Interviewer: The target is a DUF4258 domain-containing protein from Cyanophyceae: MRVETQFLTPTEIGRELEKLTSKKMSGMQVNRILQEIKLQRKVANVWEPTILGRGLSIILPYTGKNNYSGFQVKWSTDVIGLIKYHIESDA

The starting nanobody, numbered sequentially along its chain, is: EVQLVESGGGLVQPGRSLTLSCAASGFTVKNNIGGWYRQAPGKQRELVAAIYHEVAVYADSVKGRFTISRDNAKNSIYLQMNSLRPEDTALYYCAASDINSDKDLYWGQGTQVTVSS

In silico complex, binder last:
Amino acid sequence: MRVETQFLTPTEIGRELEKLTSKKMSGMQVNRILQEIKLQRKVANVWEPTILGRGLSIILPYTGKNNYSGFQVKWSTDVIGLIKYHIESDA
Amino acid sequence: EVQLVESGGGLVQPGRSLTLSCAASGFTVKNNIGGWYRQAPGKQRELVAAIYHEVAVYADSVKGRFTISRDNAKNSIYLQMNSLRPEDTALYYCAASDINSDKDLYWGQGTQVTVSS
């Protein structure tokens, strides 16, 4: 039944982290932490997984309004533990 | 100069075990993310396992069979591979970041693992 890894947006990961830690965690904060642990970097105002981060993420096409398109990075739920530890270790 | 040196690859029969080692120099693995990737011929390089502090993550295909670990005193990262299958045949790379550097990732040269009867 539960054979596949789940993939979540940074905002969804923030919600899961809030459940675990009882502290608010925005998608922007999640993205910053993913950058701090070298799973992604910001290139030209766009988040881009590093080669290490590409092993823990998928990139899905996103079509916005006005016929513009882009990409949404979703992250394996396995990163939740990495992020949680990083927050606790930095403190 | 940063170096990652893999060892422990070889030819083994299905169902057997191997341990891969990655010795790091020029930076400390302790507070950095590190891991193992593999690339089979004609395929993209894929994550096998990564470790950050006490938290390990694994590709679905190796969960329950492979274990990543770190030895801070030896500045090394290990991959214990049990119940090896022919599908695990690949060139295995160690990779690590250094959060104190503006470089992205460092890579080793790779060590070949071949699982065949």

Designer: Every structure here is computed, and every outcome is inferred from those models rather than measured.

Interviewer: What do H53Y in CDR2 and I99R in CDR3 do together?

Designer: The mutant ranks better, and both are kept. Like histidine, Tyr53 rests against target Tyr85, but it also reaches Ser89 and hydrogen-bonds to Asp90. Position 99 trades packing against target Lys38 for a salt bridge to Asp90. Either substitution could supply the gain.

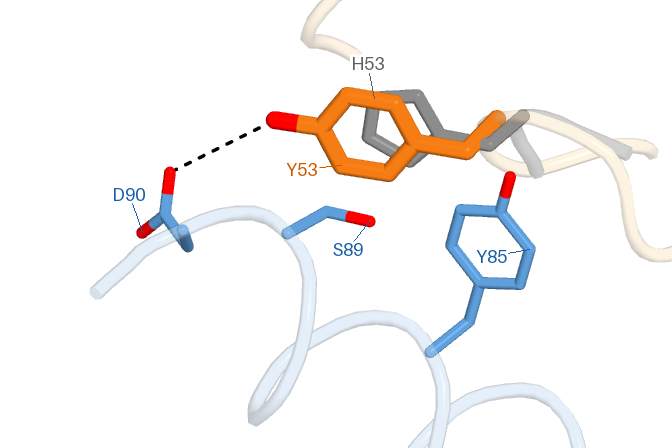
H53Y is shown with the old side chain gray, the new one orange, and target Tyr85, Ser89 and Asp90 blue. The close-ups each come from a single predicted structure, whose polar contacts are dashed; the discussion ignores those that don't recur across predictions.

Interviewer: What about Y53R at that same CDR2 position?

Designer: It ranks worse, so Tyr53 stays. Arginine keeps the packing, hydrogen-bonds to target Ser89 and forms a salt bridge with Asp90, while binder Asp104 loses target Thr50. An aromatic ring may suit the target's Tyr85 better.

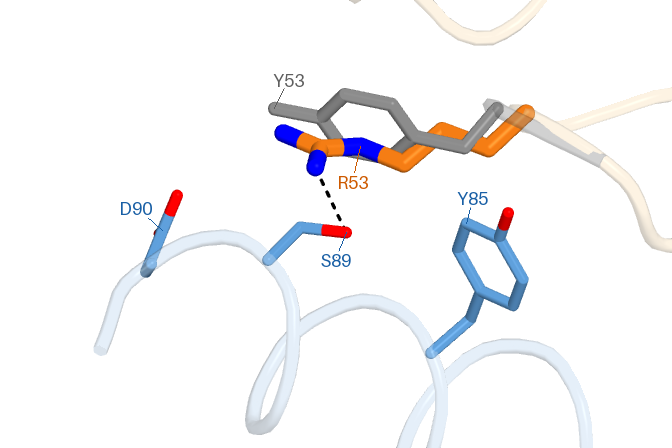
Y53R is shown beside target Tyr85, Ser89 and Asp90.

Interviewer: And L105Q in CDR3?

Designer: The predicted effect is positive, and it carries forward. Leucine simply lies against target Leu52. Glutamine keeps that contact and hydrogen-bonds to target Thr50 and the backbone of Lys38, Ile51 and Leu52. Its amide may satisfy polar groups that leucine cannot, though other contacts shift too, and binder Tyr53 loses its bond to target Asp90.

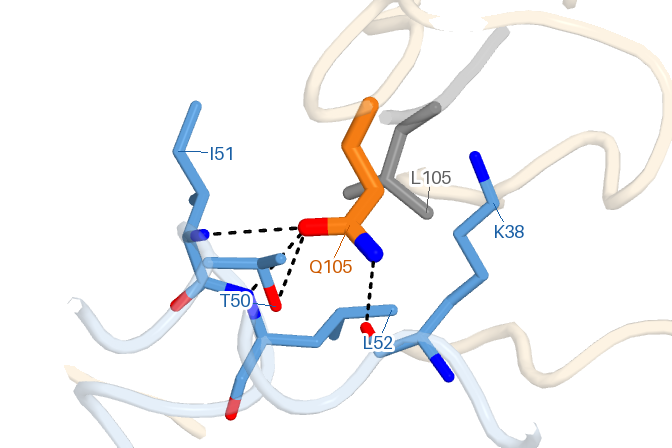
L105Q appears with target Lys38, Thr50, Ile51 and Leu52.

Interviewer: How do N31G in CDR1 and S97P in CDR3 fare?

Designer: They score above the best design so far, and both stay. Position 31 has no stable target contact either way. Pro97 keeps serine's contact with target Lys38 and adds Leu52. Its ring may offer nonpolar surface and stiffen the loop, but glycine's share cannot be separated.

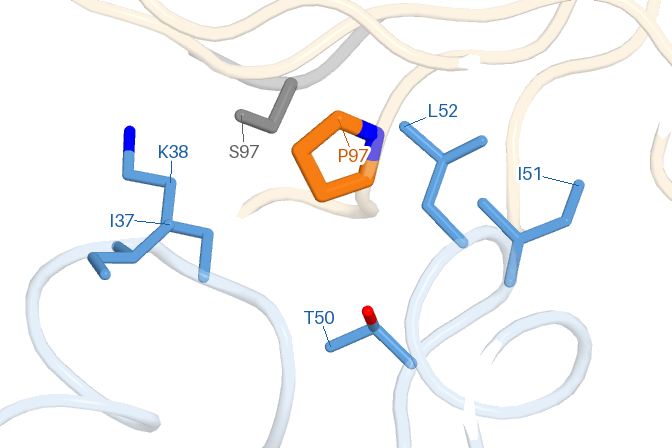
S97P is shown near target Lys38, Ile51 and Leu52.

Interviewer: What about G35F in CDR1 with E54V in CDR2?

Designer: The ranking is about level, so neither is kept. Gly35 only grazes target Leu52, whereas phenylalanine presses against it and Leu39. Valine meets target Tyr85 as glutamate does. Losses may offset the added packing: binder Ile33 loses target Leu52, and binder Tyr37 loses target Ile51.

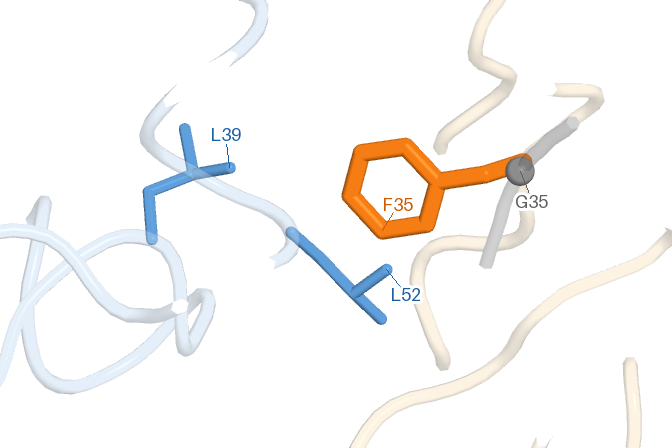
G35F appears beside target Leu39 and Leu52.

Interviewer: What does I33Y in CDR1 do?

Designer: It ranks far worse and is dropped. Ile33 nestles among target Ile37, Lys38, Leu39 and Leu52. With tyrosine, the binder cannot be placed reliably, so there are no new contacts to interpret. The larger, more polar side chain may fit this mostly hydrophobic patch poorly.

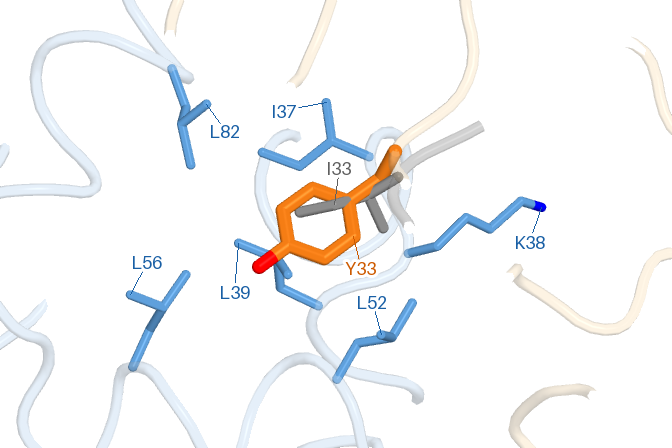
I33Y is shown among target Ile37, Lys38, Leu39 and Leu52.

Interviewer: And V55M in CDR2 with D98W in CDR3?

Designer: The predicted effect is neutral, and neither is adopted. Methionine retains valine's contact with target Tyr85 but exchanges Leu82 for Gly81, plausibly an even trade. Neither residue at binder position 98 engages the target consistently.

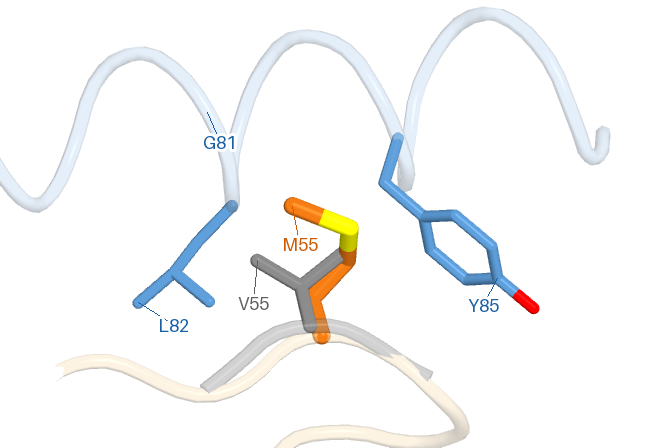
V55M appears with target Gly81, Leu82 and Tyr85.

Interviewer: How about I33R in CDR1 with A95V in CDR3?

Designer: This mutant scores far below the best design so far. Arg33 still meets target Ile37 and Lys38 but loses Leu39 and Leu52, while position 95 switches from target Ile51 to Leu52. Putting charge beside those leucines is a likely cost, although valine may contribute.

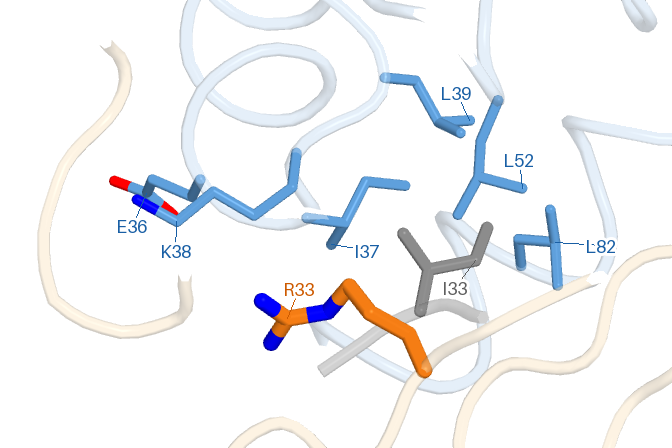
I33R is shown with target Ile37, Lys38, Leu39 and Leu52.

Interviewer: What happens with A95G and Y106W, both in CDR3?

Designer: Together they are expected to hurt. Glycine lacks the methyl group that Ala95 sets against target Ile51, and tryptophan loses Tyr106's faint touch there. Binder Tyr37 also loses its hydrogen bond to the target's Gly55 backbone. Reduced packing around Ile51 may explain the decline.

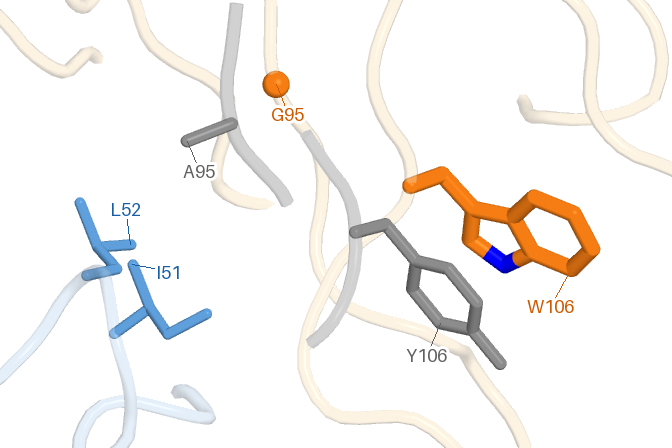
A95G and Y106W appear beside target Ile51 and Leu52.

Interviewer: And N32Q in CDR1?

Designer: It ranks about the same, so Asn32 remains. Both amides hydrogen-bond to target Lys38, and the extra length seems to add nothing.

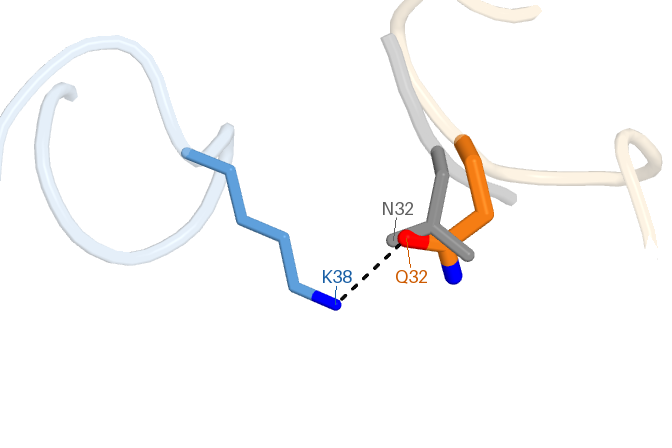
N32Q is shown beside target Lys38.

Interviewer: What about I33W in CDR1 with Q105L in CDR3?

Designer: The predicted effect is strongly negative. Trp33 keeps target Leu39 and Leu52, reaches Leu82 and hydrogen-bonds to the Ile37 backbone, but stops packing against Ile37 and Lys38. In the best design so far, Gln105 now only brushes target Ile51 and Arg54; leucine settles against Ile51. Binder Tyr37 loses its bond to target Gly55. This pair alone cannot apportion the blame.

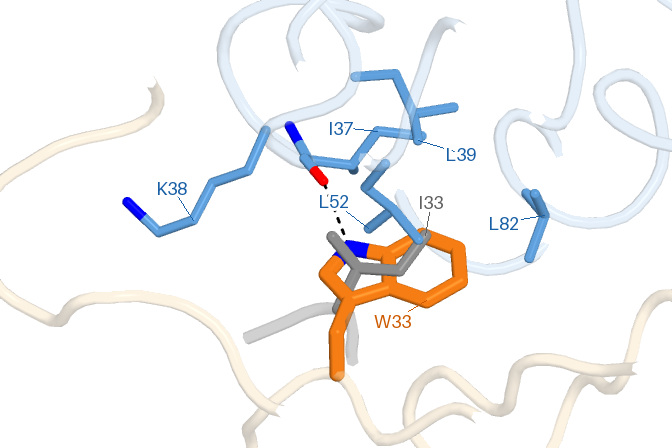
I33W appears among target Ile37, Leu39, Leu52 and Leu82.

Interviewer: How do G35P in CDR1 and V57I in CDR2 fare?

Designer: They rank far worse. Ile57 meets target Leu56, Asp78 and Leu82 just as valine does, and Pro35 contacts target Leu52 more fully than glycine. However, the binder shifts, and its Tyr37 trades bonds to the target backbone at Ile51 and Gly55 for Leu52. Proline may distort the strand leading to Tyr37, though its effect is not isolated.

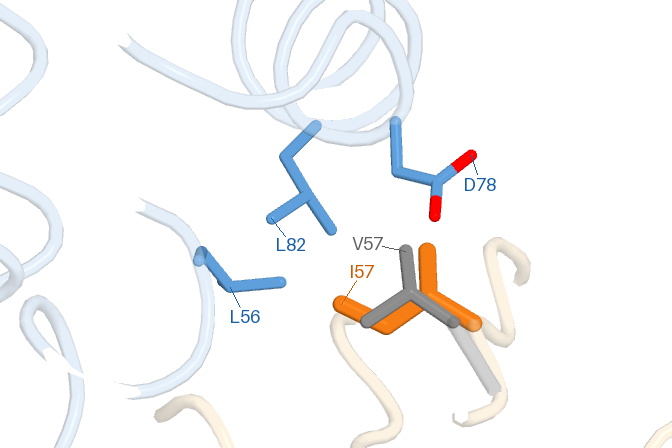
V57I is shown with target Leu56, Asp78 and Leu82.

Interviewer: And Q105W with Y106I in CDR3?

Designer: That mutant scores below the best design so far. Tryptophan replaces glutamine's light touch with packing across target Thr50, Ile51 and Leu52. Position 106 loses its slight contact with Ile51, and binder Tyr52 loses target Tyr85. More packing at one position need not improve the whole interface.

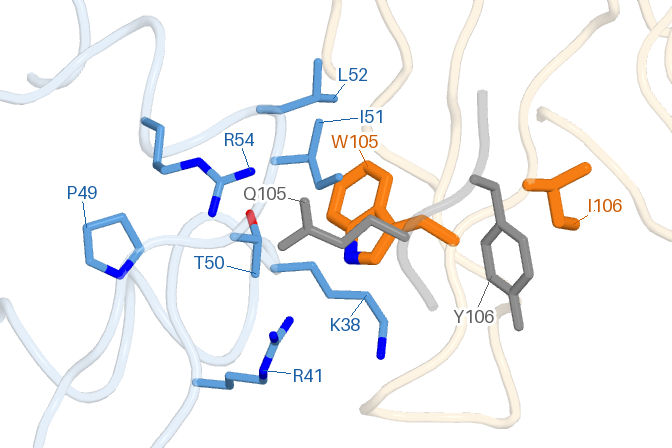
Q105W and Y106I appear near target Thr50, Ile51, Leu52 and Arg54.

Interviewer: What about I33W in CDR1 with Y53R in CDR2?

Designer: The pair is expected to hurt greatly. Trp33 again reaches target Leu82 and gives up packing against Ile37 and Lys38, while Arg53 meets target Tyr85 as tyrosine does. Binder Tyr37 loses its hydrogen bonds to the target backbone. Bulk at 33 may disturb the fit, but Y53R also hurts alone in an earlier design.

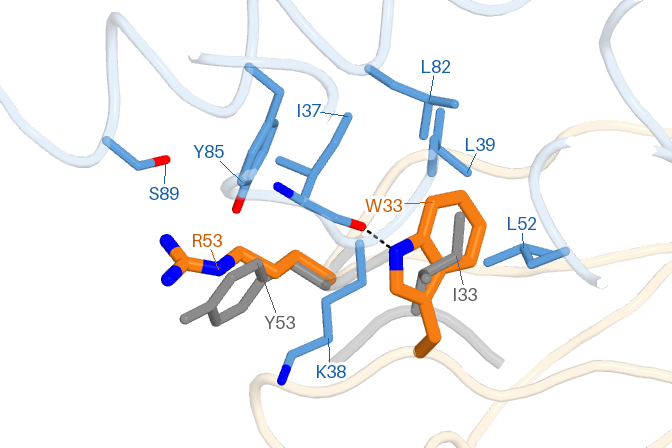
I33W and Y53R are shown with target Ile37, Leu52, Leu82 and Tyr85.

Interviewer: What does Y52W in CDR2 do?

Designer: It ranks far worse. Tyr52 lies against target Ile37, Tyr85 and His86 and hydrogen-bonds to the histidine. Tryptophan keeps Ile37 and gains Leu82 but loses Tyr85 and His86. This site seems to favor tyrosine's smaller ring and its hydroxyl.

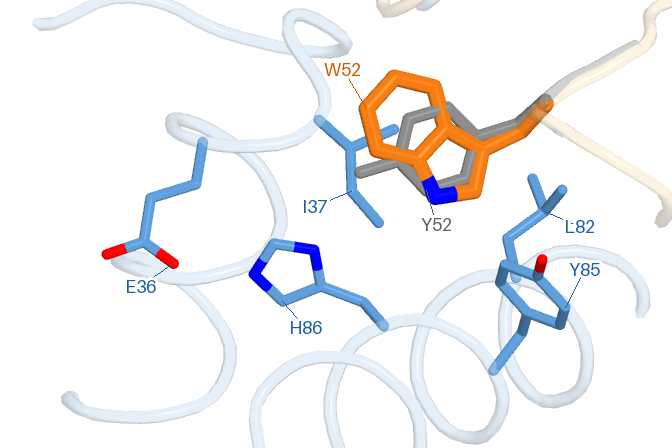
Y52W appears among target Ile37, Leu82, Tyr85 and His86.

Interviewer: And Q105L in CDR3 by itself?

Designer: It scores far below the best design so far. Glutamine's glancing contacts with target Ile51 and Arg54 give way to nothing persistent, and binder Tyr52 loses target Tyr85. These small changes do not explain so large a drop. The direction agrees with L105Q, however, and this substitution could account for the result when paired with I33W.

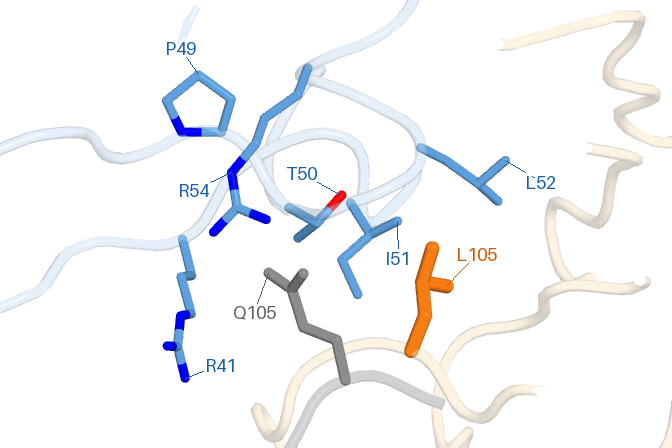
Q105L is shown near target Thr50, Ile51, Leu52 and Arg54.

Interviewer: How about Y53W in CDR2 with D98Q in CDR3?

Designer: The ranking hardly moves, and neither is kept. Tryptophan preserves the aromatic contact with target Tyr85. Gln98 hydrogen-bonds to target Arg41, whereas aspartate has no regular partner, yet no net benefit appears.

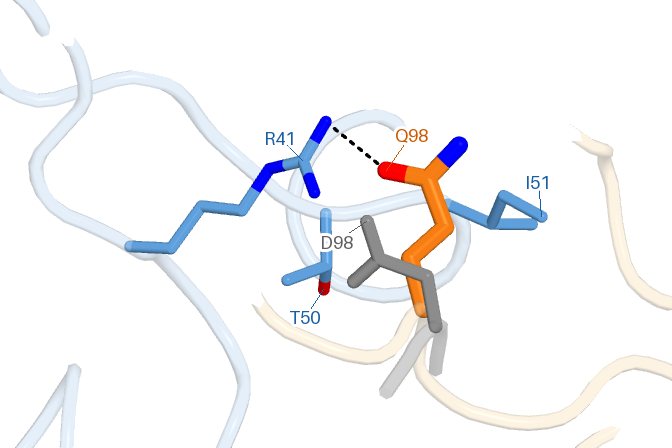
D98Q appears with target Arg41, Thr50 and Ile51.

Interviewer: What about D98P at that CDR3 position?

Designer: Its predicted effect is neutral, so Asp98 stays. Proline adds contacts with target Arg41 and Thr50 that aspartate lacks, but they seem to matter little.

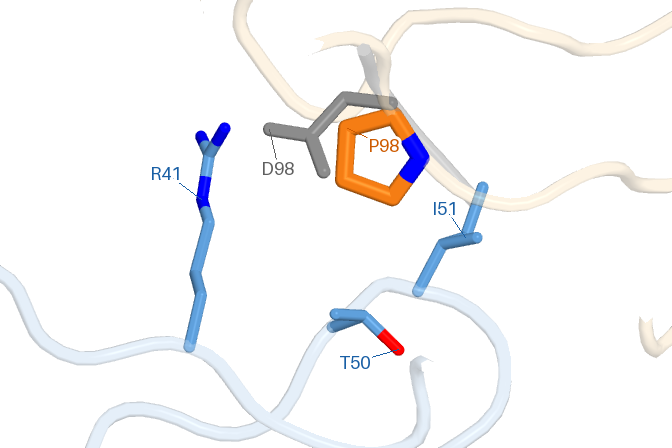
D98P is shown beside target Arg41, Thr50 and Ile51.

Interviewer: Which design is best overall?

Designer: The one carrying N31G, H53Y, S97P, I99R and L105Q. It ranks far better than the start, with moderate confidence in its predicted interface: EVQLVESGGGLVQPGRSLTLSCAASGFTVKGNIGGWYRQAPGKQRELVAAIYYEVAVYADSVKGRFTISRDNAKNSIYLQMNSLRPEDTALYYCAAPDRNSDKDQYWGQGTQVTVSS

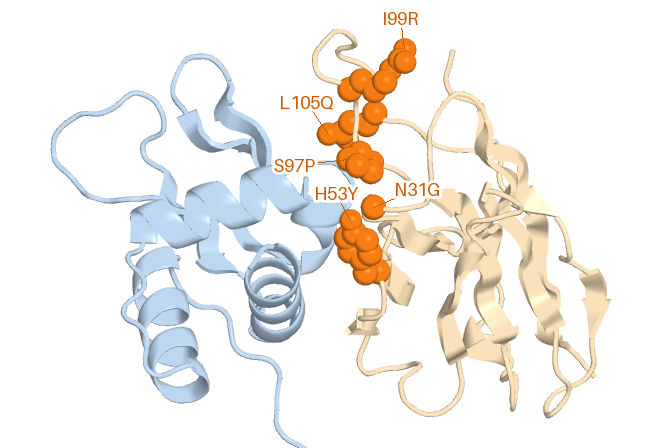
The final complex shows the target pale blue, the binder pale orange, and side chains that differ from the start as orange spheres.

Interviewer: What does this target want from a binder?

Designer: The predictions favor closely fitted nonpolar surfaces with well-placed hydrogen bonds. They favor compact, hydrophobic Ile33 against target Ile37, Leu39 and Leu52, Tyr52 bonded to target His86, and an aromatic residue at 53 beside target Tyr85. Binder Val55 and Val57 add nonpolar cover around target Leu82. The framework contributes too: Tyr37 bonds to the target backbone, Leu47 meets target Gly55 and Leu56, and Trp107 meets target Ile51.

In CDR3, they favor glutamine over leucine at 105, although its modelled contacts vary. Ala95, Pro97 and Arg99 are supported only by paired substitutions, while position 98 tolerates varied side chains. The predictions argue against bulk or charge at 33, tryptophan at 52, arginine at 53 and, less certainly, proline at 35.